User: My target is a DUF538 family protein from Pentapetalae, and I have a 63-residue minibinder designed against it. What is the site like?

Target: MASLNILALYLLSLLLLSRTHLSLPLTTTDIHELLPQYGLPRGLLPDNVESYTLSPSDGTFEVKLKNPCYVHFDEVVYYGKEIKGRLSYGSVHDVSGIQAKKLFVWLSVTGIEVSKVDSGMIKFFVGSISEELPAKQFEVVPACKRKVGGLRAELESI

Starting binder: DEELAFLLSEGAVYALFMTEEDEREEEEYMERLRASGGSDEDRRRFYRRLFERAKRRKRRALQ

The predicted pose of the binder on its target:
Amino acid sequence: MASLNILALYLLSLLLLSRTHLSLPLTTTDIHELLPQYGLPRGLLPDNVESYTLSPSDGTFEVKLKNPCYVHFDEVVYYGKEIKGRLSYGSVHDVSGIQAKKLFVWLSVTGIEVSKVDSGMIKFFVGSISEELPAKQFEVVPACKRKVGGLRAELESI
Amino acid sequence: DEELAFLLSEGAVYALFMTEEDEREEEEYMERLRASGGSDEDRRRFYRRLFERAKRRKRRALQ
């Protein structure tokens, strides 16, 4: 009788602890799993995310990386240590902390939108210009590289 | 758009005639701009300076 009550209390406490722990981890969902929930590919951010915040009321977010990061997509992209913006389903607006090297100069990435006409395409706003790229290019979380080798460095290696 | 036209007309000359010093100066400037949160206008002004230097090098090389 007493052993059954003690066992029931023990199992209940384990269940409560399990729920409490599950609730706490739900506030720290991996951002690469969060992005698909917003219709965005997981590979828009590199593999060195430290933490992030997201306001549910207006989608304001901040992402912190362990270090600044270069990624070699079709173009070289720089991710600063702090990345900010406003997240909505299928879009990110008012982006800061990301630059792309386009036409041999660094331009700021200001926004990202999944195409309303073709959901397999993503529109990137870079400086005052835009381009569409296949979303499939961003399905894999890219490796963080430290320094960019320039065209001149590549030519010297020949 | 104005930025695209600028890059296509003058950015290509920069890419062809830029020097190692220009590249170092670009990296140093971008690091400062990234740390300070500088404006797009500041960035455009910086690149205009580098573009003008590259255009001068092109003119000298073709003479």
């Amino acid at each position: 009788m007493a052993s059954l009550n003690i066992l029931a209390l023990y199992l209940l406490s384990l269940l409560l602890l399990s729920r409490t722990h599950l609730s706490l981890p739900l506030t720290t969902t991996d951002i690469h799993e969060l992005l698909p929930q917003y219709g965005l590919p997981r590979g828009l951010l590199p593999d060195n995310v430290e933490s992030y915040t997201l306001s549910p009321s207006d989608g304001t977010f901040e992402v912190k990386l362990k270090n600044p990061c270069y990624v070699h997509f079709d173009e070289v992209v720089y991710y600063g240590k702090e990345i900010k913006g406003r997240l909505s389903y299928g879009s990110v607006h008012d982006v800061s902390g990301i630059q792309a090297k386009k036409l041999f100069v660094w331009l700021s990435v200001t926004g990202i939108e999944v195409s309303k006409v073709d959901s397999g395409m993503i529109k990137f706003f870079v400086g005052s210009i835009s381009e569409e790229l296949p979303a499939k290019q961003f399905e894999v979380v890219p490796a963080c590289k430290r320094k960019v080798g320039g065209l001149r460095a590549e030519l010297e290696s020949i | 758009d104005e930025e695209l036209a600028f890059l296509l007309s003058e950015g290509a000359v920069y890419a062809l005639f830029m020097t190692e010093e220009d590249e170092r100066e670009e990296e140093e400037y971008m690091e400062r701009l990234r740390a300070s949160g500088g404006s797009d206008e500041d960035r455009r002004r910086f690149y205009r300076r580098l573009f003008e230097r590259a255009k001068r090098r092109k003119r000298r090389a073709l003479q």

Reply: The site is mostly strand and loop, centred on a hydrophobic stretch of the target: Leu103, Phe104, Val105 and Trp106. Around it lie the target's Tyr70, Tyr78, Gln99, Lys101, Ser108, Ser128 and Ile129. The binder's first helix covers Leu103 through Val105, its second meets Trp106, and its third rests against Val105.

All the structures and binding outcomes here are computed, with no affinity measurements behind them. Each variant is compared with the baseline, the best design up to that point.

User: Does E26F weaken or strengthen binding to the target?

Reply: It weakens predicted binding greatly. In the binder's second helix, Glu26 forms a salt bridge with target Lys101 and lies against Trp106. With phenylalanine, no reliable binding arrangement emerges. The large, nonpolar ring may fit poorly in a spot that offers polar partners.

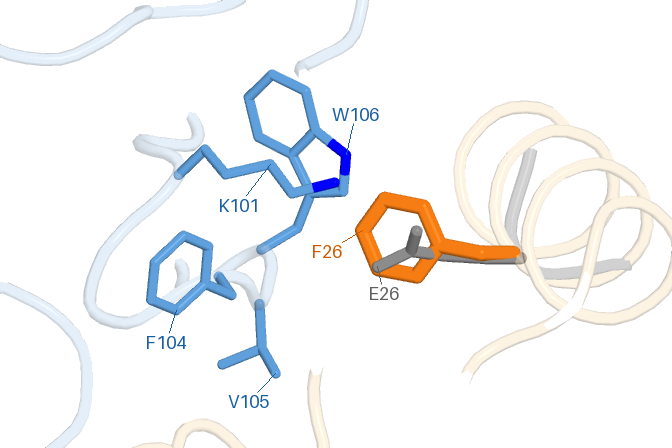
E26F overlaid on the earlier pose, with the old side chain gray, the new one orange, and target Lys101, Phe104, Val105 and Trp106 blue. Throughout, dashed lines are the polar contacts of just the one model drawn; some don't hold up in repeat predictions, and the text doesn't count them.

User: E26N: keep or toss, binding-wise?

Reply: Keep; predicted binding improves, and this becomes the baseline. Asn26 exchanges glutamate's contacts for a hydrogen bond to the backbone of target Phe104, so the salt bridge is dispensable. A short amide seems well suited to that backbone. The binder also shifts: its Asp1, Leu4 and Leu8 reach target Ser108, Leu107 and Lys102 respectively, while its Glu3 and Leu7 leave target Ser128 and Leu103. The gain may partly reflect this repositioning.

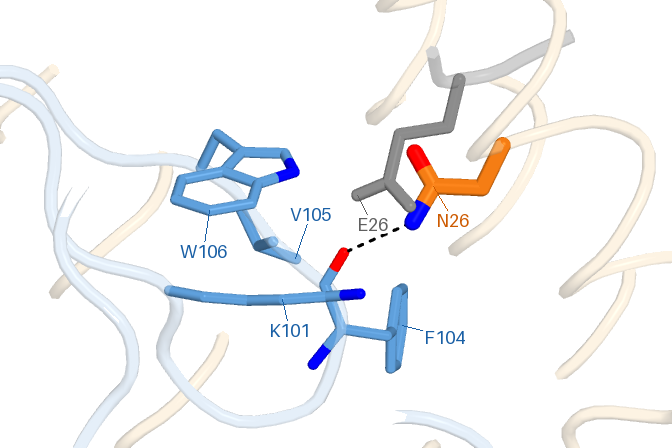
E26N beside target Lys101, Phe104, Val105 and Trp106.

User: Tell me what Y47L does to affinity for the target.

Reply: It lowers predicted affinity sharply. Tyr47, in the binder's third helix, sits against target Phe104, Val105 and Trp106 and hydrogen-bonds to the Trp106 backbone. The leucine variant cannot be placed with confidence. Leucine is hydrophobic but lacks tyrosine's reach and hydroxyl, which probably matter here.

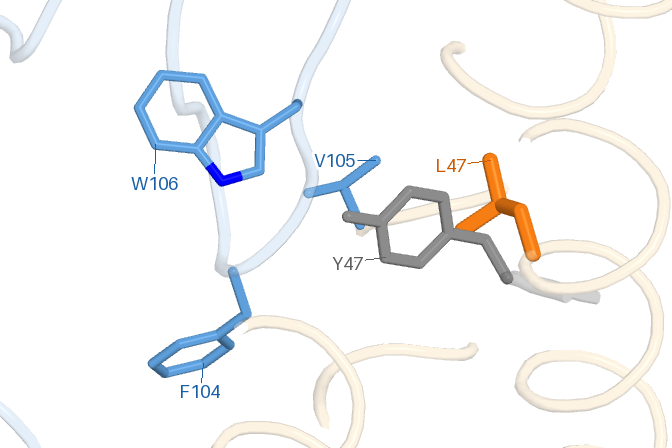
Y47L with target Phe104, Val105 and Trp106.

User: Should D1V go into the affinity-maturation round?

Reply: No; it seems to undermine modelled binding. At the binder's N-terminus, Asp1 touches target Leu107 and hydrogen-bonds to the Ser108 backbone. Valine, whose side chain cannot hydrogen-bond, makes no lasting contact. Binder Leu8 also loses target Leu103 and Val105, and a new hydrogen bond from binder Glu27 to target Trp106 apparently fails to compensate.

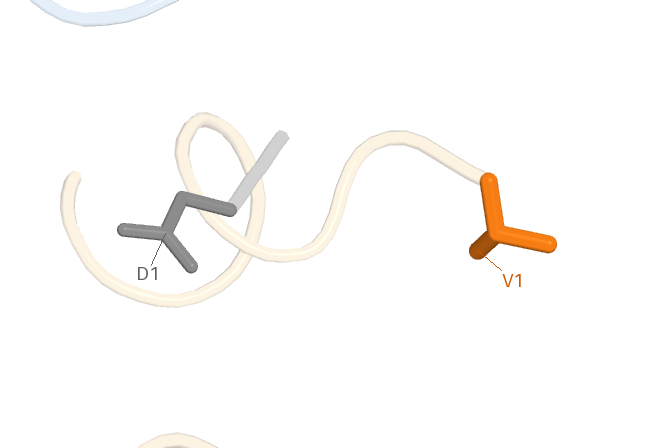
D1V with the old binder overlaid on the new pose and no target residue near enough to draw.

User: Does Y14F weaken or strengthen binding?

Reply: Neither; predicted binding is about steady. Tyr14, in the binder's first helix, has no consistent target contact, whereas phenylalanine reaches target Val105. Meanwhile, target Phe104 gains binder Glu23 as a neighbour and loses binder Ala15. The added contact brings no clear benefit, and the baseline keeps tyrosine.

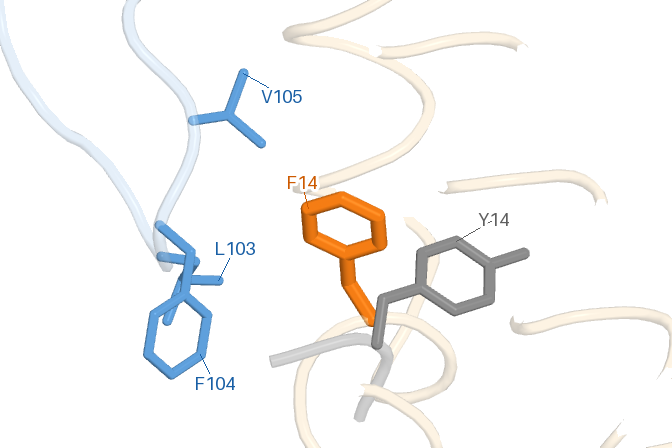
Y14F near target Leu103, Phe104 and Val105.

User: E23D: keep or toss?

Reply: Either; computed binding is essentially unaffected. Glu23, in the binder's second helix, has no stable partner in this baseline. The shorter aspartate forms a salt bridge with target Lys101 and touches Phe104. Binder Glu27 gains a hydrogen bond to target Trp106, but binder Ala15 leaves Phe104. These changes may offset one another, and Glu23 stays.

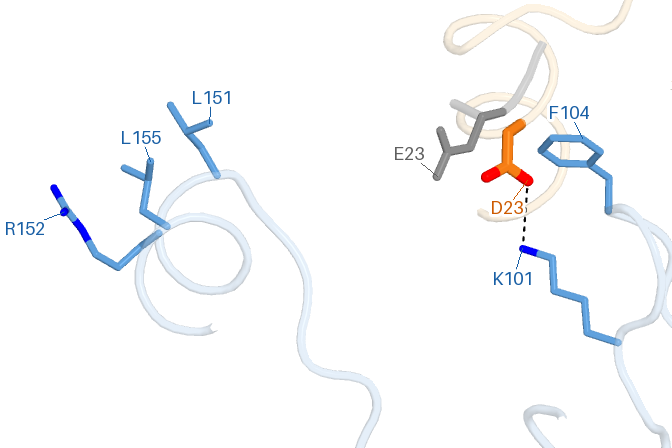
E23D among target Lys101, Phe104, Leu151, Arg152 and Leu155.

User: Tell me what Y47F does to affinity.

Reply: It lowers expected affinity severely, leaving no dependable bound structure. Phenylalanine preserves the ring that binder Tyr47 lays against the hydrophobic stretch and removes only the hydroxyl. Together with Y47L, this suggests that the hydrogen bond to the target's Trp106 backbone is an anchor that hydrophobic contact alone cannot replace.

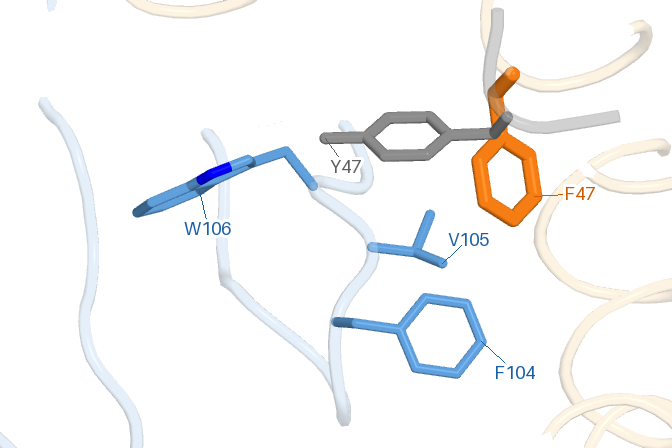
Y47F beside target Phe104, Val105 and Trp106.

User: Should L4F go into the affinity-maturation round?

Reply: It's optional; predicted binding seems unaffected. Leu4, in the binder's first helix, rests on target Leu107, while phenylalanine only grazes Val105 and Leu107. Binder Glu23 and Glu27 pick up contacts with target Phe104 and Trp106 respectively, perhaps balancing the looser fit. The baseline retains leucine.

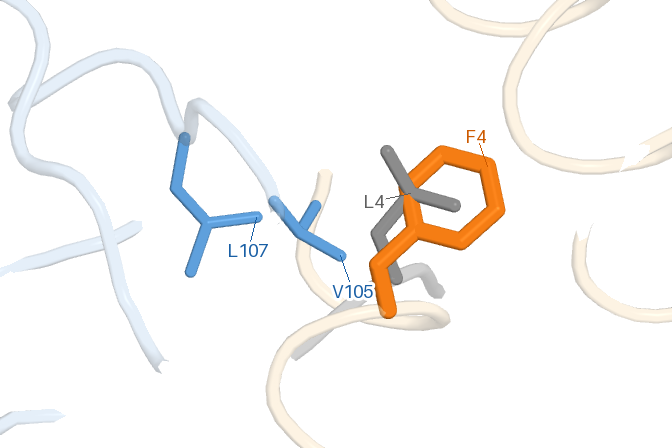
L4F with target Val105 and Leu107.

User: Does D1H weaken or strengthen binding?

Reply: It weakens modelled binding considerably. Histidine lies against target Ser128, giving up aspartate's hold on Leu107 and the Ser108 backbone. Binder Leu8 loses target Leu103, and binder Arg34 and Tyr47 lose their packing against target Trp106, although binder Glu27 gains a hydrogen bond there. As with D1V, the implication is that a small hydrogen-bond acceptor at the terminus helps seat the wider interface.

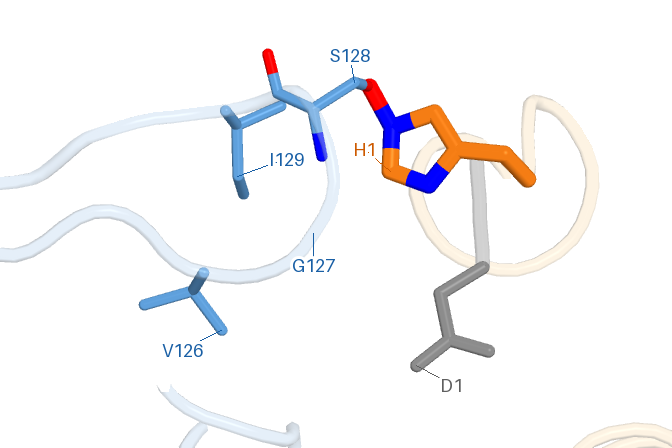
D1H near target Val126, Gly127, Ser128 and Ile129, with the old binder overlaid on the new pose.

User: E23W: keep or toss, binding-wise?

Reply: Toss; predicted binding becomes much worse. Binder Glu23 has no persistent contact in this baseline, yet tryptophan leaves the binder without a convincing placement. Lost contacts at this position cannot explain that. Since aspartate is tolerated, the trouble may be bulk, or the removal of negative charge near target Lys101.

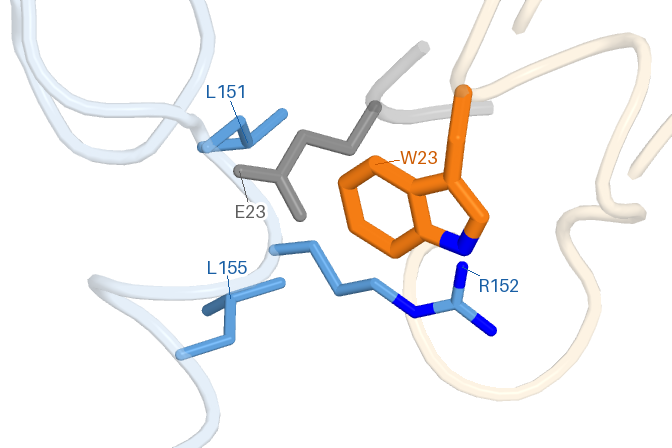
E23W near target Leu151, Arg152 and Leu155.

User: Tell me what R43A does to affinity for the target.

Reply: It lowers computed affinity steeply. From the binder's third helix, Arg43 hydrogen-bonds to target Ser108 and the Trp106 backbone. Alanine's methyl group can do neither, and the complex becomes uncertain. Arginine's length and hydrogen-bond donors probably help fasten this helix to the target strand.

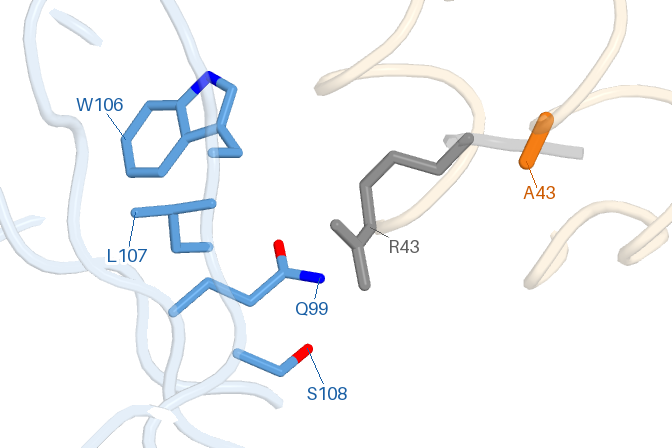
R43A overlaid on the earlier pose, with target Gln99, Trp106, Leu107 and Ser108.

User: Should M18A go into the affinity-maturation round?

Reply: No; it is predicted to undermine binding. Met18, in a binder loop, leans on target Phe104, and alanine loses that contact. The binder shifts, bringing its Leu4, Tyr14 and Glu27 to target Ile129, Phe104 and Trp106 respectively. However, its Asp1 loses target Ser108 and its Leu8 loses target Lys102 and Leu103. Methionine's long, flexible side chain appears useful for covering the Phe104 ring.

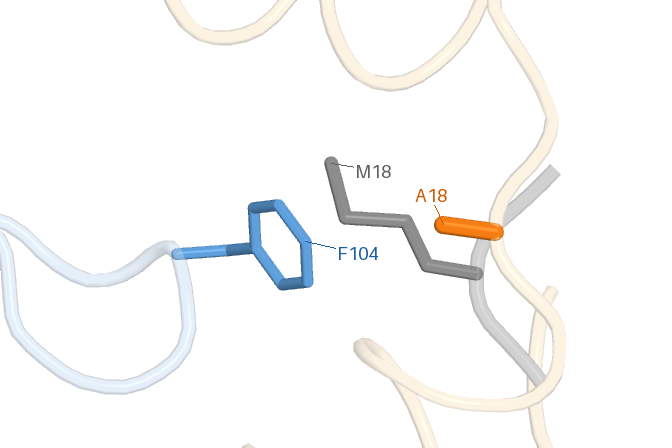
M18A beside target Phe104.

User: Does M30R weaken or strengthen binding?

Reply: It strengthens predicted binding greatly, and joins E26N in the baseline. Met30, in the binder's second helix, contacts only target Trp106; arginine also reaches Tyr78 and Gln99. Its long stem and flat guanidinium group plausibly suit this mixed aromatic and polar surface, even without a salt bridge.

The binder moves too. Its Asp1 switches hydrogen-bond partner from target Ser108 to Ser128, and its Leu4 and Ala12 meet target Ile129 and Leu103. In exchange, binder Ala15 leaves target Phe104, and binder Arg34 loses its hydrogen bond to target Tyr70.

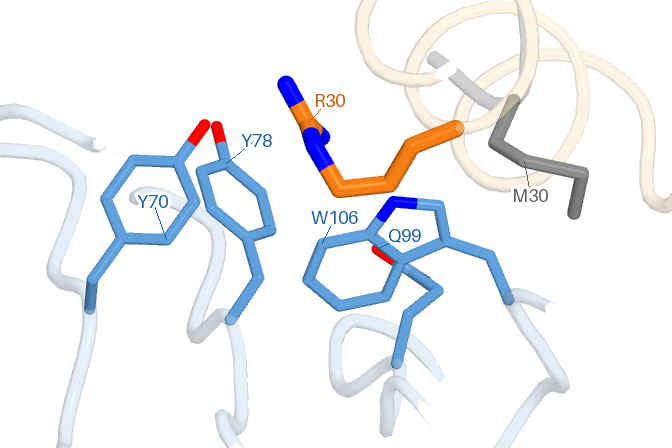
M30R among target Tyr70, Tyr78, Gln99 and Trp106, with the old binder overlaid on the new pose.

User: G11I: keep or toss?

Reply: Toss; modelled binding worsens drastically. Gly11, in the binder's first helix, just brushes target Leu103, and with isoleucine no trustworthy arrangement is found. A light contact need not mean there is room to fill: the absence of a side chain may be what lets this helix approach the target loop.

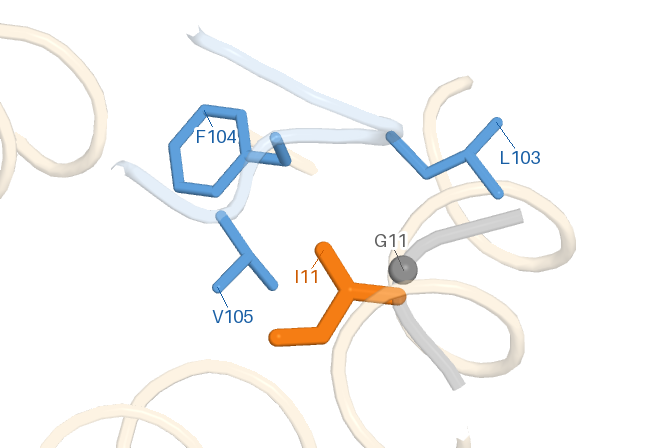
G11I overlaid on the earlier pose, with target Leu103, Phe104 and Val105.

User: Tell me what E23Y does to affinity.

Reply: It lowers predicted affinity by a wide margin. In the current baseline, binder Glu23 forms a salt bridge with target Lys101 and touches Phe104. Tyrosine removes the charge, and the binder has no well-defined position. This echoes E23W and suggests that the spot accommodates acidic side chains much better than large aromatics.

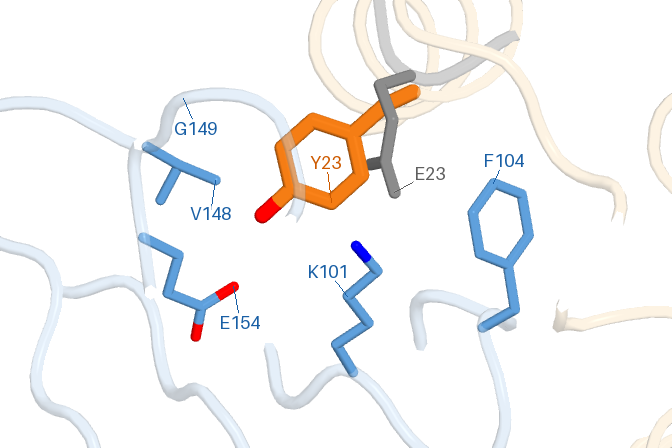
E23Y overlaid on the earlier pose, with target Lys101, Phe104, Val148, Gly149 and Glu154.

User: Should R30I go into the affinity-maturation round?

Reply: No; it is expected to undermine binding badly. Isoleucine keeps target Trp106 but loses arginine's contacts with Tyr78 and Gln99. Binder Asp1 slips back from target Ser128 to Ser108, and binder Leu4 and Ala12 leave target Ile129 and Leu103. Like methionine, isoleucine seems unable to span the broader patch.

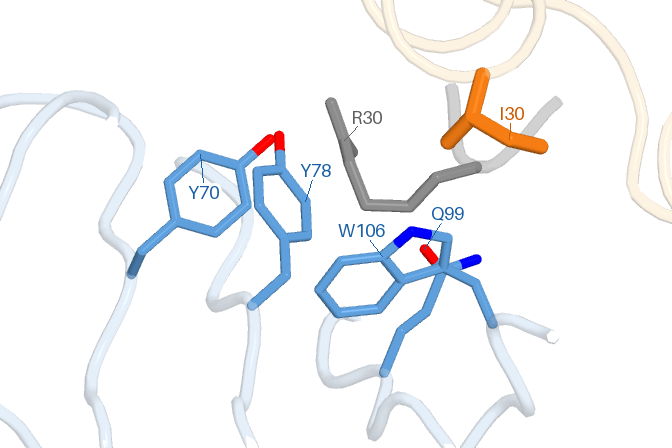
R30I with target Tyr70, Tyr78, Gln99 and Trp106.

User: Does A12F weaken or strengthen binding?

Reply: It weakens computed binding greatly. Ala12, in the binder's first helix, contacts target Leu103. Phenylalanine does too, but binder Leu8 loses its own contact with that residue. The ring may be displacing a useful neighbour, though that change alone may not explain so large a drop.

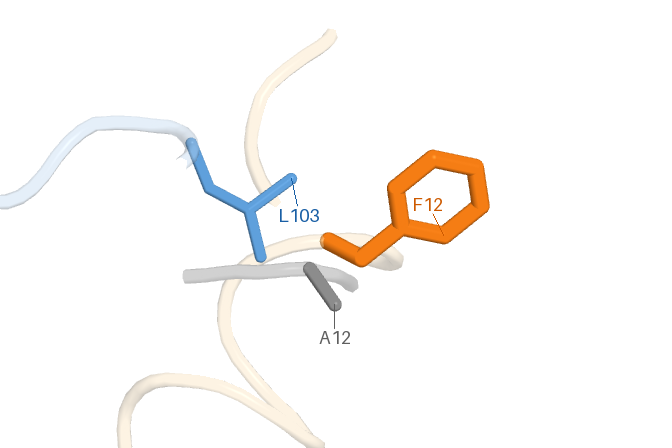
A12F beside target Leu103.

User: Which design comes out best overall?

Reply: E26N/M30R, which has a confidently modelled interface and is predicted to bind far better than the starting binder.

Its sequence: DEELAFLLSEGAVYALFMTEEDERENEEYRERLRASGGSDEDRRRFYRRLFERAKRRKRRALQ

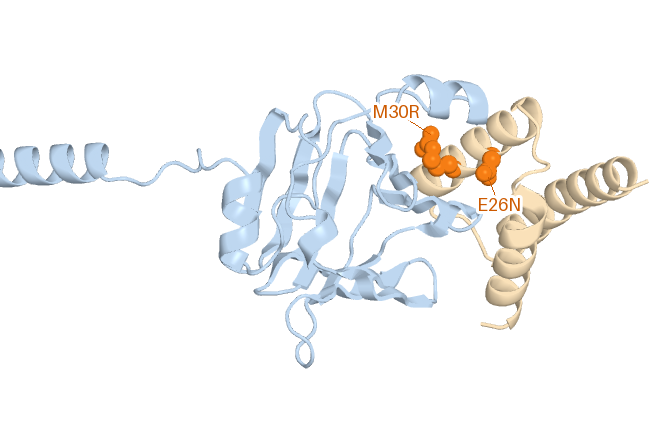
The whole final complex, with the target pale blue, the binder pale orange and the E26N/M30R side chains as orange spheres.

User: What does this target want from a binder?

Reply: The predictions favor hydrophobic cover over the target's Leu103 to Leu107 stretch, secured by hydrogen bonds to its backbone. Binder Leu4, Leu8, Met18, Tyr29, Leu33 and Phe51 supply much of the cover, though of these only Leu4 and Met18 are probed by substitution.

For the backbone bonds, they favor tyrosine with its hydroxyl at binder position 47 and asparagine at 26. They also favor arginine at 30, spanning target Tyr78, Gln99 and Trp106, and arginine at 43, which rests on target Leu107 in the final design. At the edges, they prefer aspartate at binder position 1 and an acidic side chain at 23, near target Lys101.

The predictions argue against enlarging binder Gly11 or Ala12, placing aromatics at 23 or 26, or trimming Met18 or Arg43 to alanine. Phenylalanine at binder position 4 or 14 is tolerated without benefit. Although the centre of the site is hydrophobic, the predicted gains come from well-placed polar side chains around it.